Substitutions in a minibinder against a TfoX N-terminal domain

A phenylalanine in a loop, flanked by methionine and glycine, marked the site on this bacterial TfoX N-terminal domain-containing protein. Hydrophobic strand residues lay nearby, along with helices bearing aromatic and acidic side chains. The starting binder had 64 residues in three helices.

Target sequence: MAISDEYKGFIQDILAEFGPVRVRSMFGGAGVFLDDVMFAIVASEALFLKVDDENRSDFENEGMRPFSYRGKNRQTEMSYYELPERLYDDQDELAEWARQAYSAALKSKQRKRRSKN

Starting binder: SEEEELEALKALLMDNLGLSAEDVVDFMQTVREQNERARRQGPDSTALGRAYLAYRRRRRRRRR

Folding the sequences together gives this model.
């Protein structure tokens, strides 16, 4: 189901202090991009931000878990963690977390493109 | 076409989320299942749903 323009506006509003994000309806939820970098995903349950070793503890300290899906024979966890609910009402702190997620997404994207030597 | 759109979506997800082609299908199915569960429980049952409802209420207040 495509996400409404009002819902896209909501996501853009809560991230306004981070930047002019683009929201694309996809996979039954949405991808959230700054420029061409997807740093977050939206599912009906939550907004999930990209995580690496630099920001994982912030999420774990809030009791947040990664998005997981059922693979062939096991649950598989992704490096996208649920946003703490309190941040939906704190645009300045949400922007700080979004910047770290964006940084994680950039590093992940560049590692995939890096060739040995 | 719908097939072409699906293939483009799969490629995008593989590139950005690091999913294998097989895992993309499983990922999308899980999202569908979670969306359906949330829909049955209502918007105030999830953090994102509660935040969206608050957003809509704030827009009404800002019009005063």
């Amino acid at each position: 189901m495509a996400i409404s323009d009002e819902y896209k506006g909501f996501i853009q509003d809560i991230l306004a202090e981070f930047g002019p994000v683009r929201v694309r309806s996809m996979f039954g939820g949405a991808g959230v991009f700054l420029d061409d970098v997807m740093f977050a995903i939206v599912a009906s349950e939550a907004l999930f931000l990209k995580v690496d070793d630099e920001n994982r503890s912030d999420f774990e300290n809030e009791g947040m878990r990664p998005f997981s899906y059922r693979g062939k024979n096991r649950q598989t966890e992704m490096s996208y963690y649920e946003l703490p609910e309190r941040l939906y009402d704190d645009q300045d702190e949400l922007a700080e977390w979004a910047r770290q997620a964006y940084s994680a997404a950039l590093k992940s994207k560049q590692r995939k493109r890096r060739s040995k030597n | 076409s719908e097939e072409e759109e699906l293939e483009a979506l799969k490629a995008l997800l593989m590139d950005n989320l690091g999913l294998s082609a097989e895992d993309v299908v499983d990922f999308m199915q899980t999202v569908r299942e979670q969306n359906e569960r949330a829909r049955r429980q209502g918007p105030d049952s999830t953090a994102l749903g509660r935040a969206y409802l608050a957003y809509r209420r704030r827009r009404r207040r800002r019009r005063r």

All structures were modelled, and every verdict on binding was a prediction from the modelled interface, not a measurement. Substitutions were made in the binder, each mutant building on the best design so far, and were carried forward only where stated.

The first mutant was p.Phe27Ile + p.Arg56Trp. The binder's Phe27, in helix 2, lay against the target's Phe27, Ile41, Phe67, Tyr69 and Met78, while Arg56, in helix 3, formed a salt bridge with target Glu6. Against the target, this variant was predicted to perform worse than the starting design. Isoleucine no longer reached target Phe27 or Ile41, and tryptophan only grazed Glu6. Either loss could have been responsible.

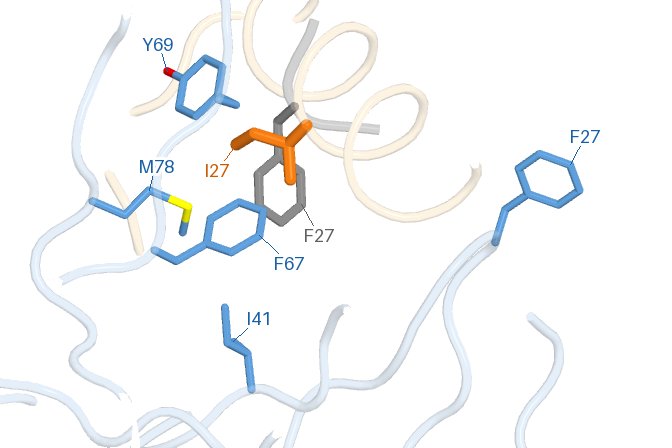
p.Phe27Ile beside target Phe27, Ile41, Phe67, Tyr69 and Met78, with the old side chain gray, the new one orange and target residues blue. The close-ups each come from a single predicted structure, whose polar contacts are dashed; the description keeps to bonds found in a majority of the models.

In p.Glu22Asp + p.Leu48Met, Glu22 had paired with target Lys72, and Leu48, in helix 3, had touched target Tyr7, Phe10, Ala46 and Tyr88. Carrying these substitutions, the binder was predicted to bind like the starting design. The shorter aspartate lost the salt bridge, while flexible methionine extended to target Ile11, Val42, Glu45 and Leu47. The effects may have been small or have cancelled.

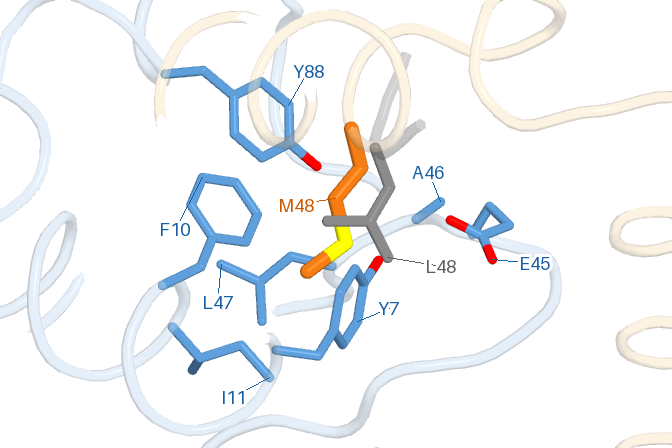
p.Leu48Met among target Tyr7, Phe10, Ile11 and Tyr88.

Next came p.Leu12Trp + p.Gly18Tyr + p.Gln34Asn. Leu12, in helix 1, had touched target Phe33, the loop residue Gly18 had brushed target Lys112, and Gln34 had met target Phe67. Following these changes, the binder was expected to bind about as tightly as before. Trp12 added target Met26 and Met38, Tyr18 reached target Ser108, and Asn34 hydrogen-bonded to target Ser44, but contacts lapsed elsewhere.

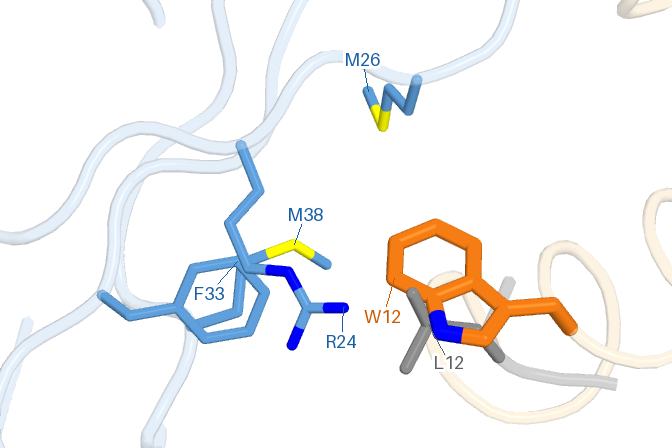
p.Leu12Trp beside target Met26, Phe33 and Met38.

The mutant p.Phe27Val + p.Ala38His + p.Ala47Tyr + p.Tyr55Gly altered the central phenylalanine and residues touching target Ser44 (Ala38), Glu85 and Tyr88 (Ala47), and Phe10 and Asp13 (Tyr55). The set rendered the binder far less potent in the prediction. Although His38 and Tyr47 found new partners, Val27 fell short of target Phe27 and Ile41, and Gly55 scarcely met Phe10. Removing both rings probably cost hydrophobic burial, and glycine can also destabilize a helix.

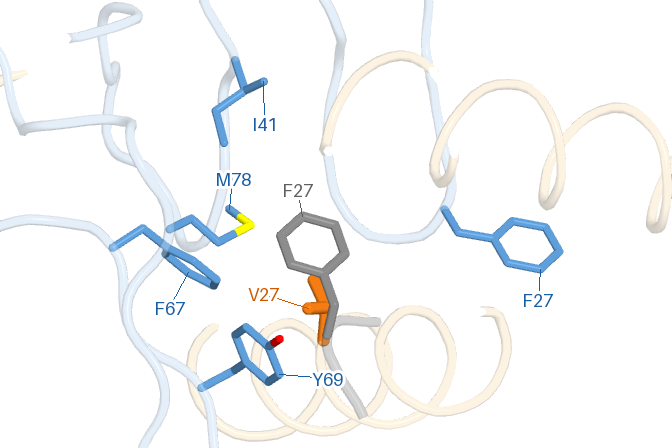
p.Phe27Val beside target Phe27, Ile41, Phe67 and Tyr69.

In p.Asp15Glu + p.Leu48Met + p.Arg59Lys, Asp15 had made a backbone hydrogen bond to target Lys112, Leu48 had lain among the target's aromatics, and Arg59 had paired with target Glu6. The variant's predicted performance was on par with the starting design. Glu15 kept the bond and Met48 again reached further, but Lys59 found no lasting partner.

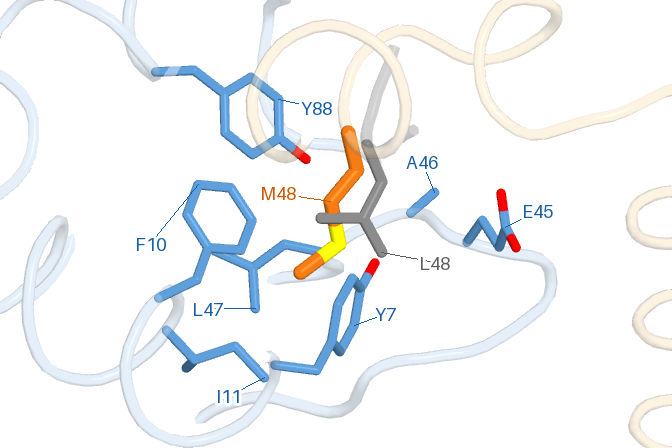
p.Leu48Met with target Tyr7, Ile11, Leu47 and Tyr88.

The mutant p.Leu17Tyr + p.Val31Leu + p.Asn35Ile + p.Tyr55His changed residues contacting target Met78 and Tyr80 (Leu17), Phe27, Gly28 and Phe67 (Val31), Gly28 and Ser44 (Asn35), and Phe10 and Asp13 (Tyr55). Carrying them, the binder was predicted to bind worse than the starting design. Tyr17 and His55 kept their partners, but Leu31 left the target's Phe27 loop, and nonpolar Ile35 could not reproduce asparagine's hydrogen bonds to Gly28 and Ser44, a plausible cost.

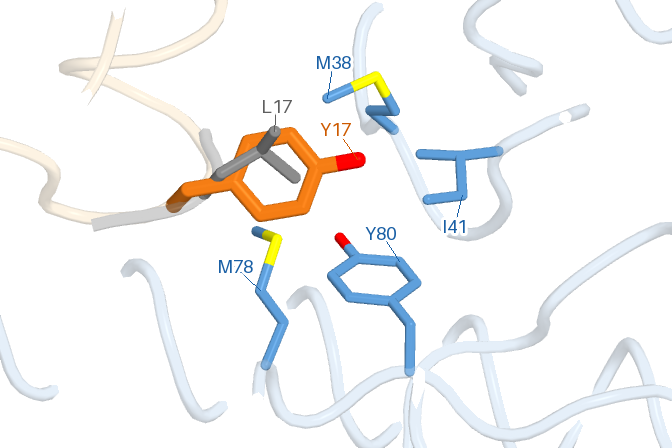
p.Leu17Tyr beside target Met38, Met78 and Tyr80.

In p.Leu17Tyr + p.Gln34Ala, the replaced leucine had adjoined target Met78 and Tyr80, and the glutamine target Phe67. Following these substitutions, the binder was expected to bind less tightly. Tyr17 gained no partners, and Ala34 lost Phe67. Both Tyr17 mutants had fared worse, hinting at a poor fit without isolating it.

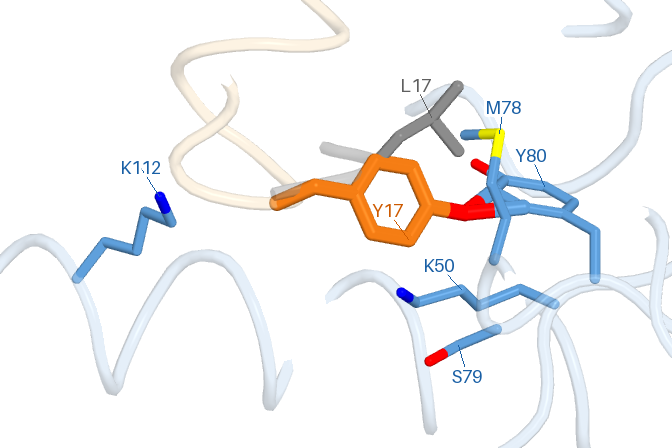
p.Leu17Tyr near target Met78 and Tyr80, with the old binder laid onto the new pose.

Before p.Asp26Thr + p.Ala47Phe + p.Ala51Ile, Asp26 had touched target Tyr69 and Gly71, Ala47 target Glu85 and Tyr88, and Ala51 target Phe10 and Tyr88. The combination rendered the binder far less potent in the model. Thr26 lost Gly71, Phe47 added no partners, and Ile51 lost Tyr88. Bulk in place of the alanines may have hindered the close approach of helix 3.

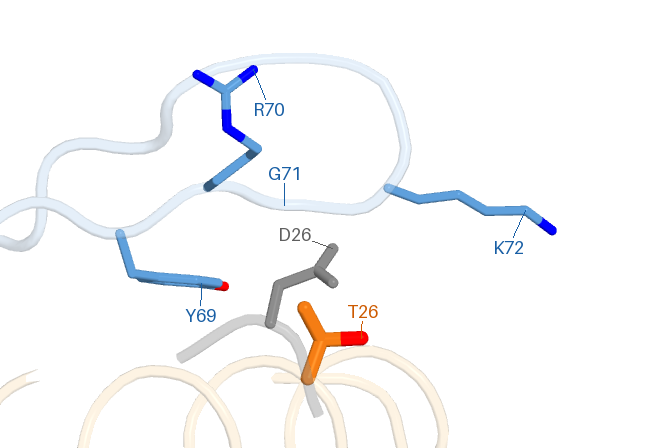
p.Asp26Thr beside target Tyr69 and Gly71.

The next mutant was p.Asn35Ser + p.Tyr52Trp + p.Ala54Arg + p.Tyr55Trp. Asn35 had hydrogen-bonded to target Gly28 and Ser44, the tyrosines had covered target Phe10 and its neighbours, and Ala54 had lacked a partner. This variant was predicted to perform better than the starting design, and all four substitutions were carried forward. Ser35 kept the bonds to the target backbone, Trp52 lay against target Tyr7 and Phe10, and Arg54 paired with target Glu85 and Asp89. Trp55 spread over target Glu6, Gly9 and Phe10 and hydrogen-bonded to Asp13. Broader rings and complementary charge probably suited this aromatic, acidic face, though none was tested alone.

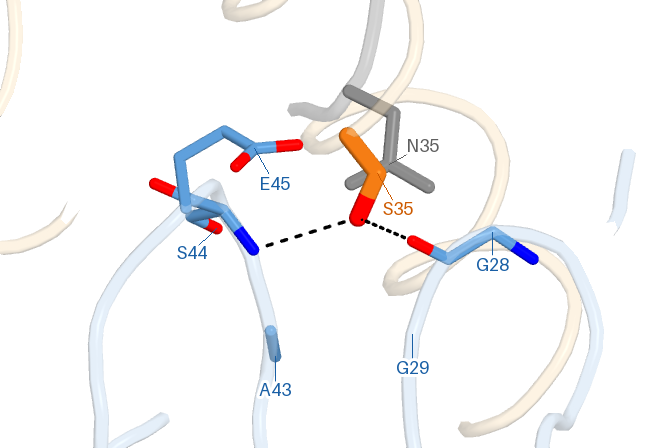
p.Asn35Ser beside target Gly28 and Ser44.

In p.Asp23His + p.Ala47Met + p.Leu48Gln, Asp23 had touched target Tyr69, Ala47 target Glu85, and Leu48 the patch around target Phe10. Carrying these changes, the binder was predicted to bind worse than the best design so far. His23 bonded to Tyr69 and Met47 reached target Glu82. Gln48 bonded to the backbone of target Ala46 and Leu47 but lost Phe10, suggesting that an amide suited this hydrophobic patch poorly.

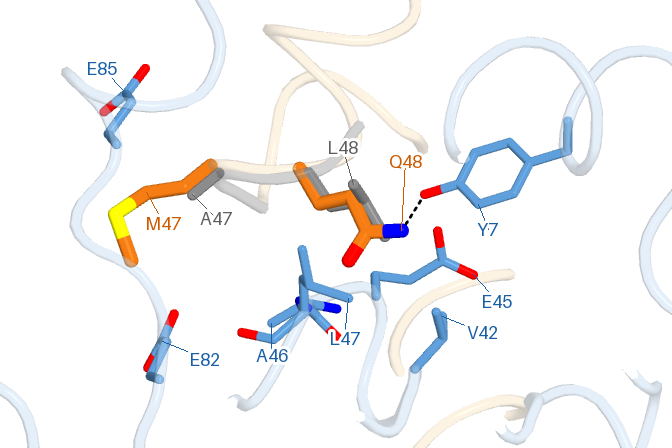
p.Leu48Gln and p.Ala47Met near target Tyr7, Ala46, Leu47, Glu82 and Glu85.

The mutant p.Asp23Trp + p.Phe27Val + p.Arg32Tyr + p.Ala47Lys replaced the central phenylalanine and residues beside target Tyr69 (Asp23), Phe27 (Arg32) and Glu85 (Ala47). Following these changes, the binder was expected to bind far less tightly. Trp23 and Tyr32 added contact and Lys47 stayed by Glu85, but Val27 lost target Met26, Ile41 and Phe67. Valine again seemed too small for this cluster.

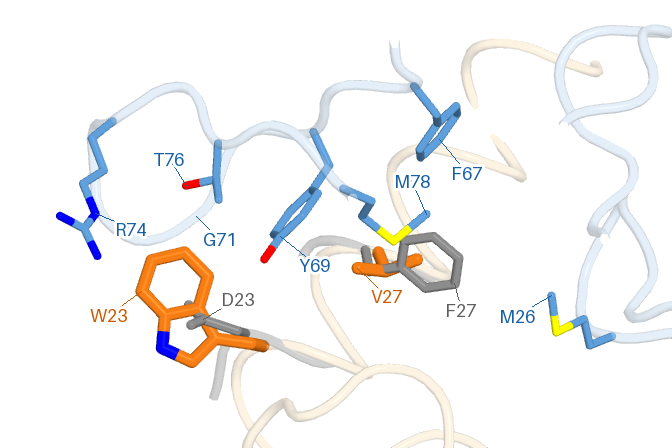
p.Phe27Val and p.Asp23Trp near target Met26, Phe67, Tyr69 and Met78.

In p.Ser35His + p.Glu36Ser, Ser35 had bonded to the backbone of target Gly28 and Ser44, and Glu36 had touched target Met1. The pair left predicted potency about the same. His35 kept Gly28 and bonded to target Glu45, perhaps offsetting the contacts lost by the binder's Ser36 and Arg39.

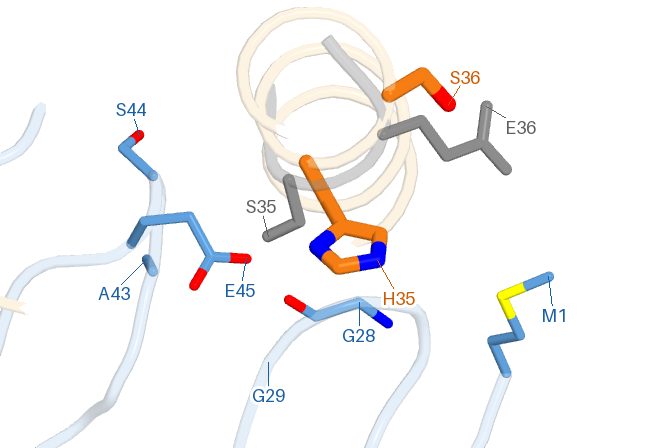
p.Ser35His and p.Glu36Ser near target Met1, Gly28, Ser44 and Glu45.

Before p.Met28Leu + p.Leu48Met, Met28, in helix 2, had touched target Phe27, and Leu48 the patch around target Phe10. The variant was predicted to outperform the best design so far, and both substitutions were kept. Leu28 added target Met26, and Met48 reached target Ile11, Val42 and Leu47. Better hydrophobic packing was the likely reason, although Met48 had brought no net gain in earlier combinations and could not be credited alone.

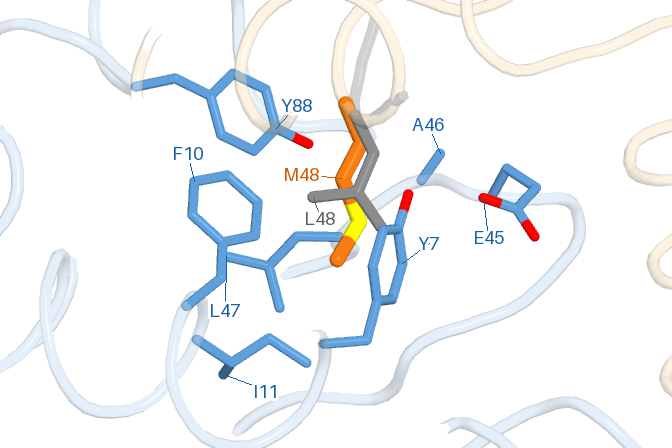
p.Leu48Met beside target Phe10, Ile11, Leu47 and Tyr88.

In p.Asp23Ala + p.Val25Thr + p.Ala47Pro, Asp23 had touched target Tyr69, Val25 had lacked a partner, and Ala47 had met target Glu85. Carrying these substitutions, the binder was predicted to bind like the best design so far. Ala23 only brushed Tyr69, Thr25 remained free, and Pro47 kept Glu85. Proline was probably tolerated because it sat at the start of helix 3.

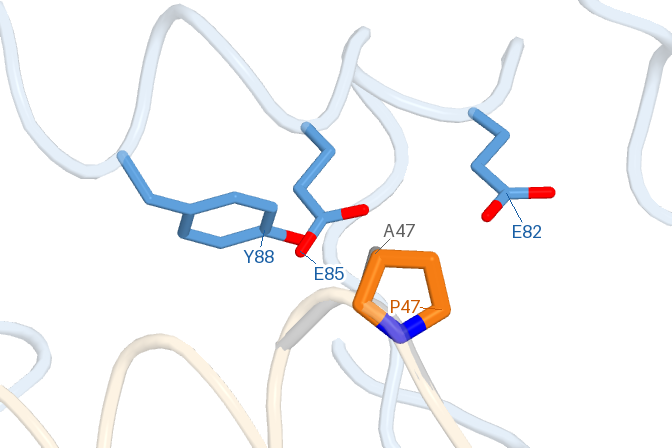
p.Ala47Pro beside target Glu82, Glu85 and Tyr88.

The mutant p.Leu12Ala + p.Asn16Glu + p.Gln34Asn + p.Arg50Val changed residues contacting target Arg24 and Phe33 (Leu12), Met38 (Asn16), Ser44 (Gln34) and Glu85 (Arg50). Following these changes, the binder was expected to bind far less tightly. Asn34 kept Ser44 and Glu16 paired with target Lys109, but Ala12 and Val50 disengaged. The lost packing and the lost salt bridge to Glu85 may both have mattered.

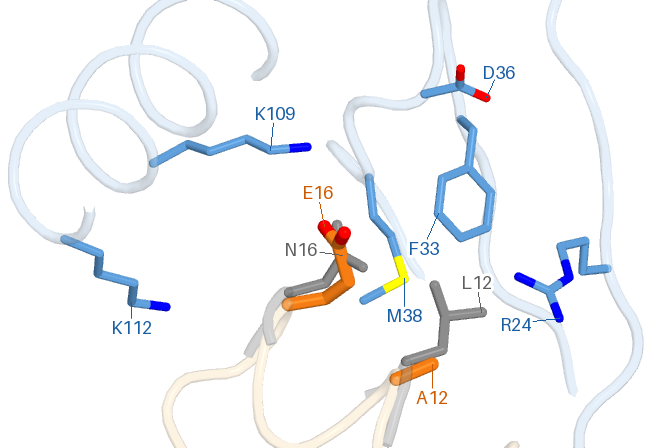
p.Asn16Glu and p.Leu12Ala near target Arg24, Phe33, Met38 and Lys109.

In p.Asn16Gln + p.Asp23Ala + p.Ala47Pro, the old residues had touched target Met38, Tyr69 and Glu85, respectively. The combination rendered the binder more potent in the prediction, and all three were carried forward. The longer Gln16 reached target Phe33 and hydrogen-bonded to the backbone of target Asp36 and Met38. Because Ala23 and Pro47 had made the same contacts without benefit alongside Thr25, glutamine was the likeliest contributor.

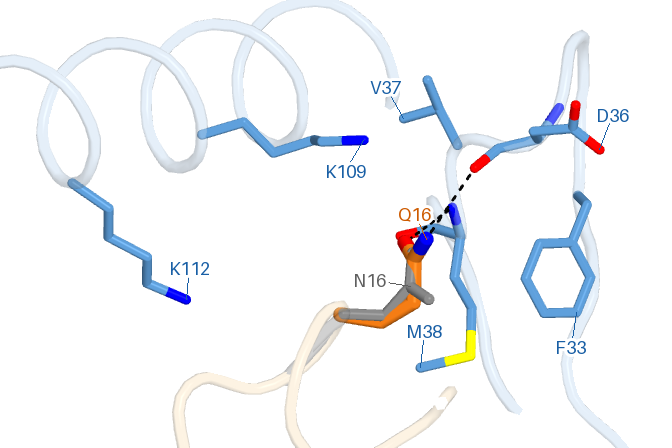
p.Asn16Gln beside target Phe33, Asp36 and Met38.

Before p.Leu12Trp + p.Gln16Leu + p.Trp55Val + p.Arg58His, Leu12 had touched target Arg24 and Phe33, Gln16 had bonded to the target backbone, Trp55 had spanned the target helix around Phe10, and Arg58 had paired with target Asp89. This variant was predicted to perform far worse than the best design so far. Trp12 kept its partners, but Leu16 lost the bonds to Asp36 and Met38, Val55 retained only Phe10, and His58 lost the salt bridge. These losses probably added up.

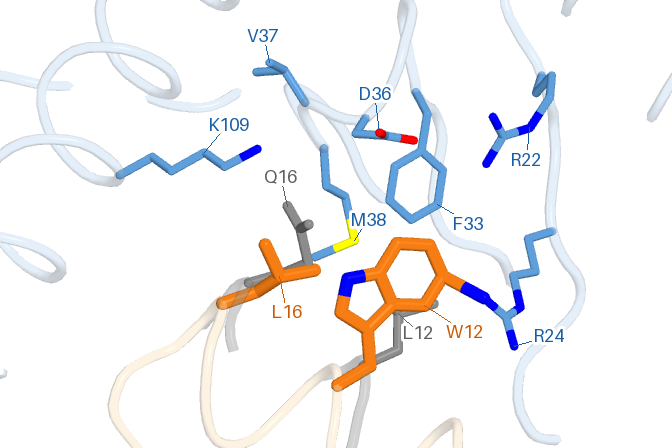
p.Gln16Leu and p.Leu12Trp near target Arg24, Phe33, Asp36 and Met38.

In p.Asp26Asn + p.Arg56Lys, Asp26 had touched target Tyr69 and Gly71, and Arg56 had paired with target Glu6. Carrying both, the binder was predicted to bind much as before. Asn26 kept Tyr69, and Lys56 touched Glu6 without a salt bridge, suggesting that this charge pair was dispensable.

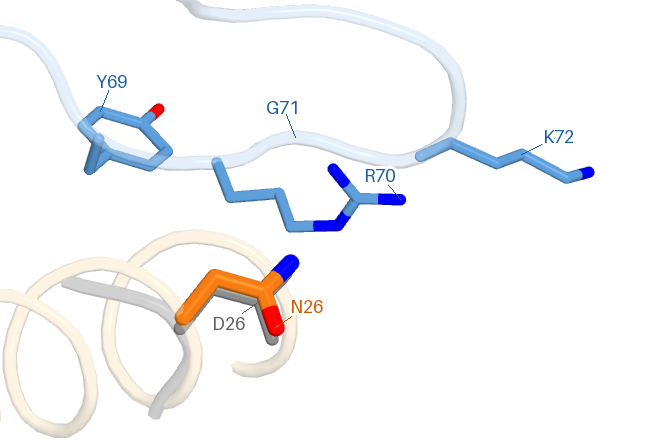
p.Asp26Asn beside target Tyr69 and Gly71.

Before p.Leu13Phe + p.Arg50Tyr, Leu13 had lain against target Met26 and Met38, and Arg50 had paired with target Glu85. Following these substitutions, the binder was expected to bind less tightly. Phe13 kept both methionines, but Tyr50 disengaged and the binder's Arg54 also lost Glu85, pointing to lost charge pairing as a likely cause.

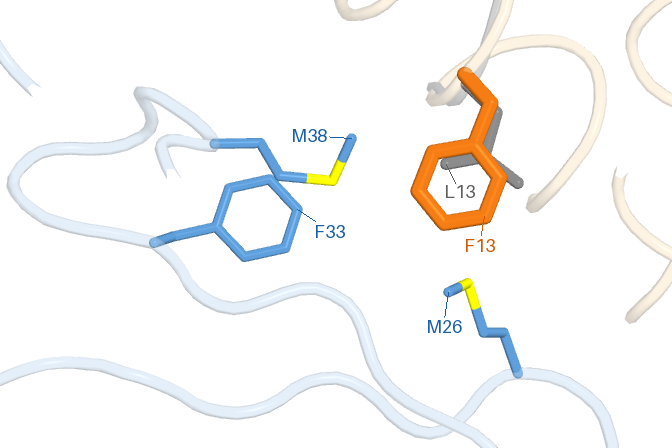
p.Leu13Phe beside target Met26, Phe33 and Met38.

The best design overall was p.Asn16Gln + p.Asp23Ala + p.Met28Leu + p.Asn35Ser + p.Ala47Pro + p.Leu48Met + p.Tyr52Trp + p.Ala54Arg + p.Tyr55Trp. It was predicted to bind far better than the starting design, with a confidently modelled interface.

Final binder: SEEEELEALKALLMDQLGLSAEAVVDFLQTVREQSERARRQGPDSTPMGRAWLRWRRRRRRRRR

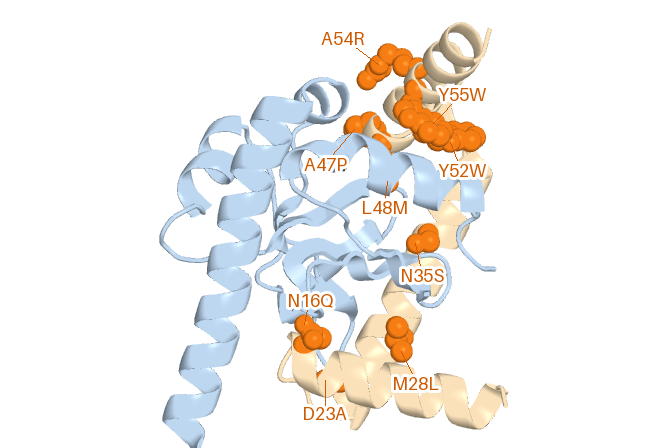
The whole final complex, with the target pale blue, the binder pale orange and the side chains that differ from the start as orange spheres.

On binder helices 1 and 2, the predictions favored phenylalanine at 27 against target Ile41, Phe67, Tyr69 and Met78, supported by leucines at 12, 13, 17 and 28. They favored glutamine at 16 and a hydrogen-bonding side chain at 35, both engaging the target backbone. On helix 3, they favored methionine at 48 and tryptophans at 52 and 55 around target Phe10, compact residues at 47 and 51, and arginines at 50, 54 and 58 facing target Glu85 and Asp89. With the caution that all were tested in combination, the changes to avoid were smaller side chains at binder positions 12, 27 and 55, tyrosine at 17, bulk at 47 and 51, a polar residue at 48, nonpolar residues at 16 and 35, and loss of the charge at 50.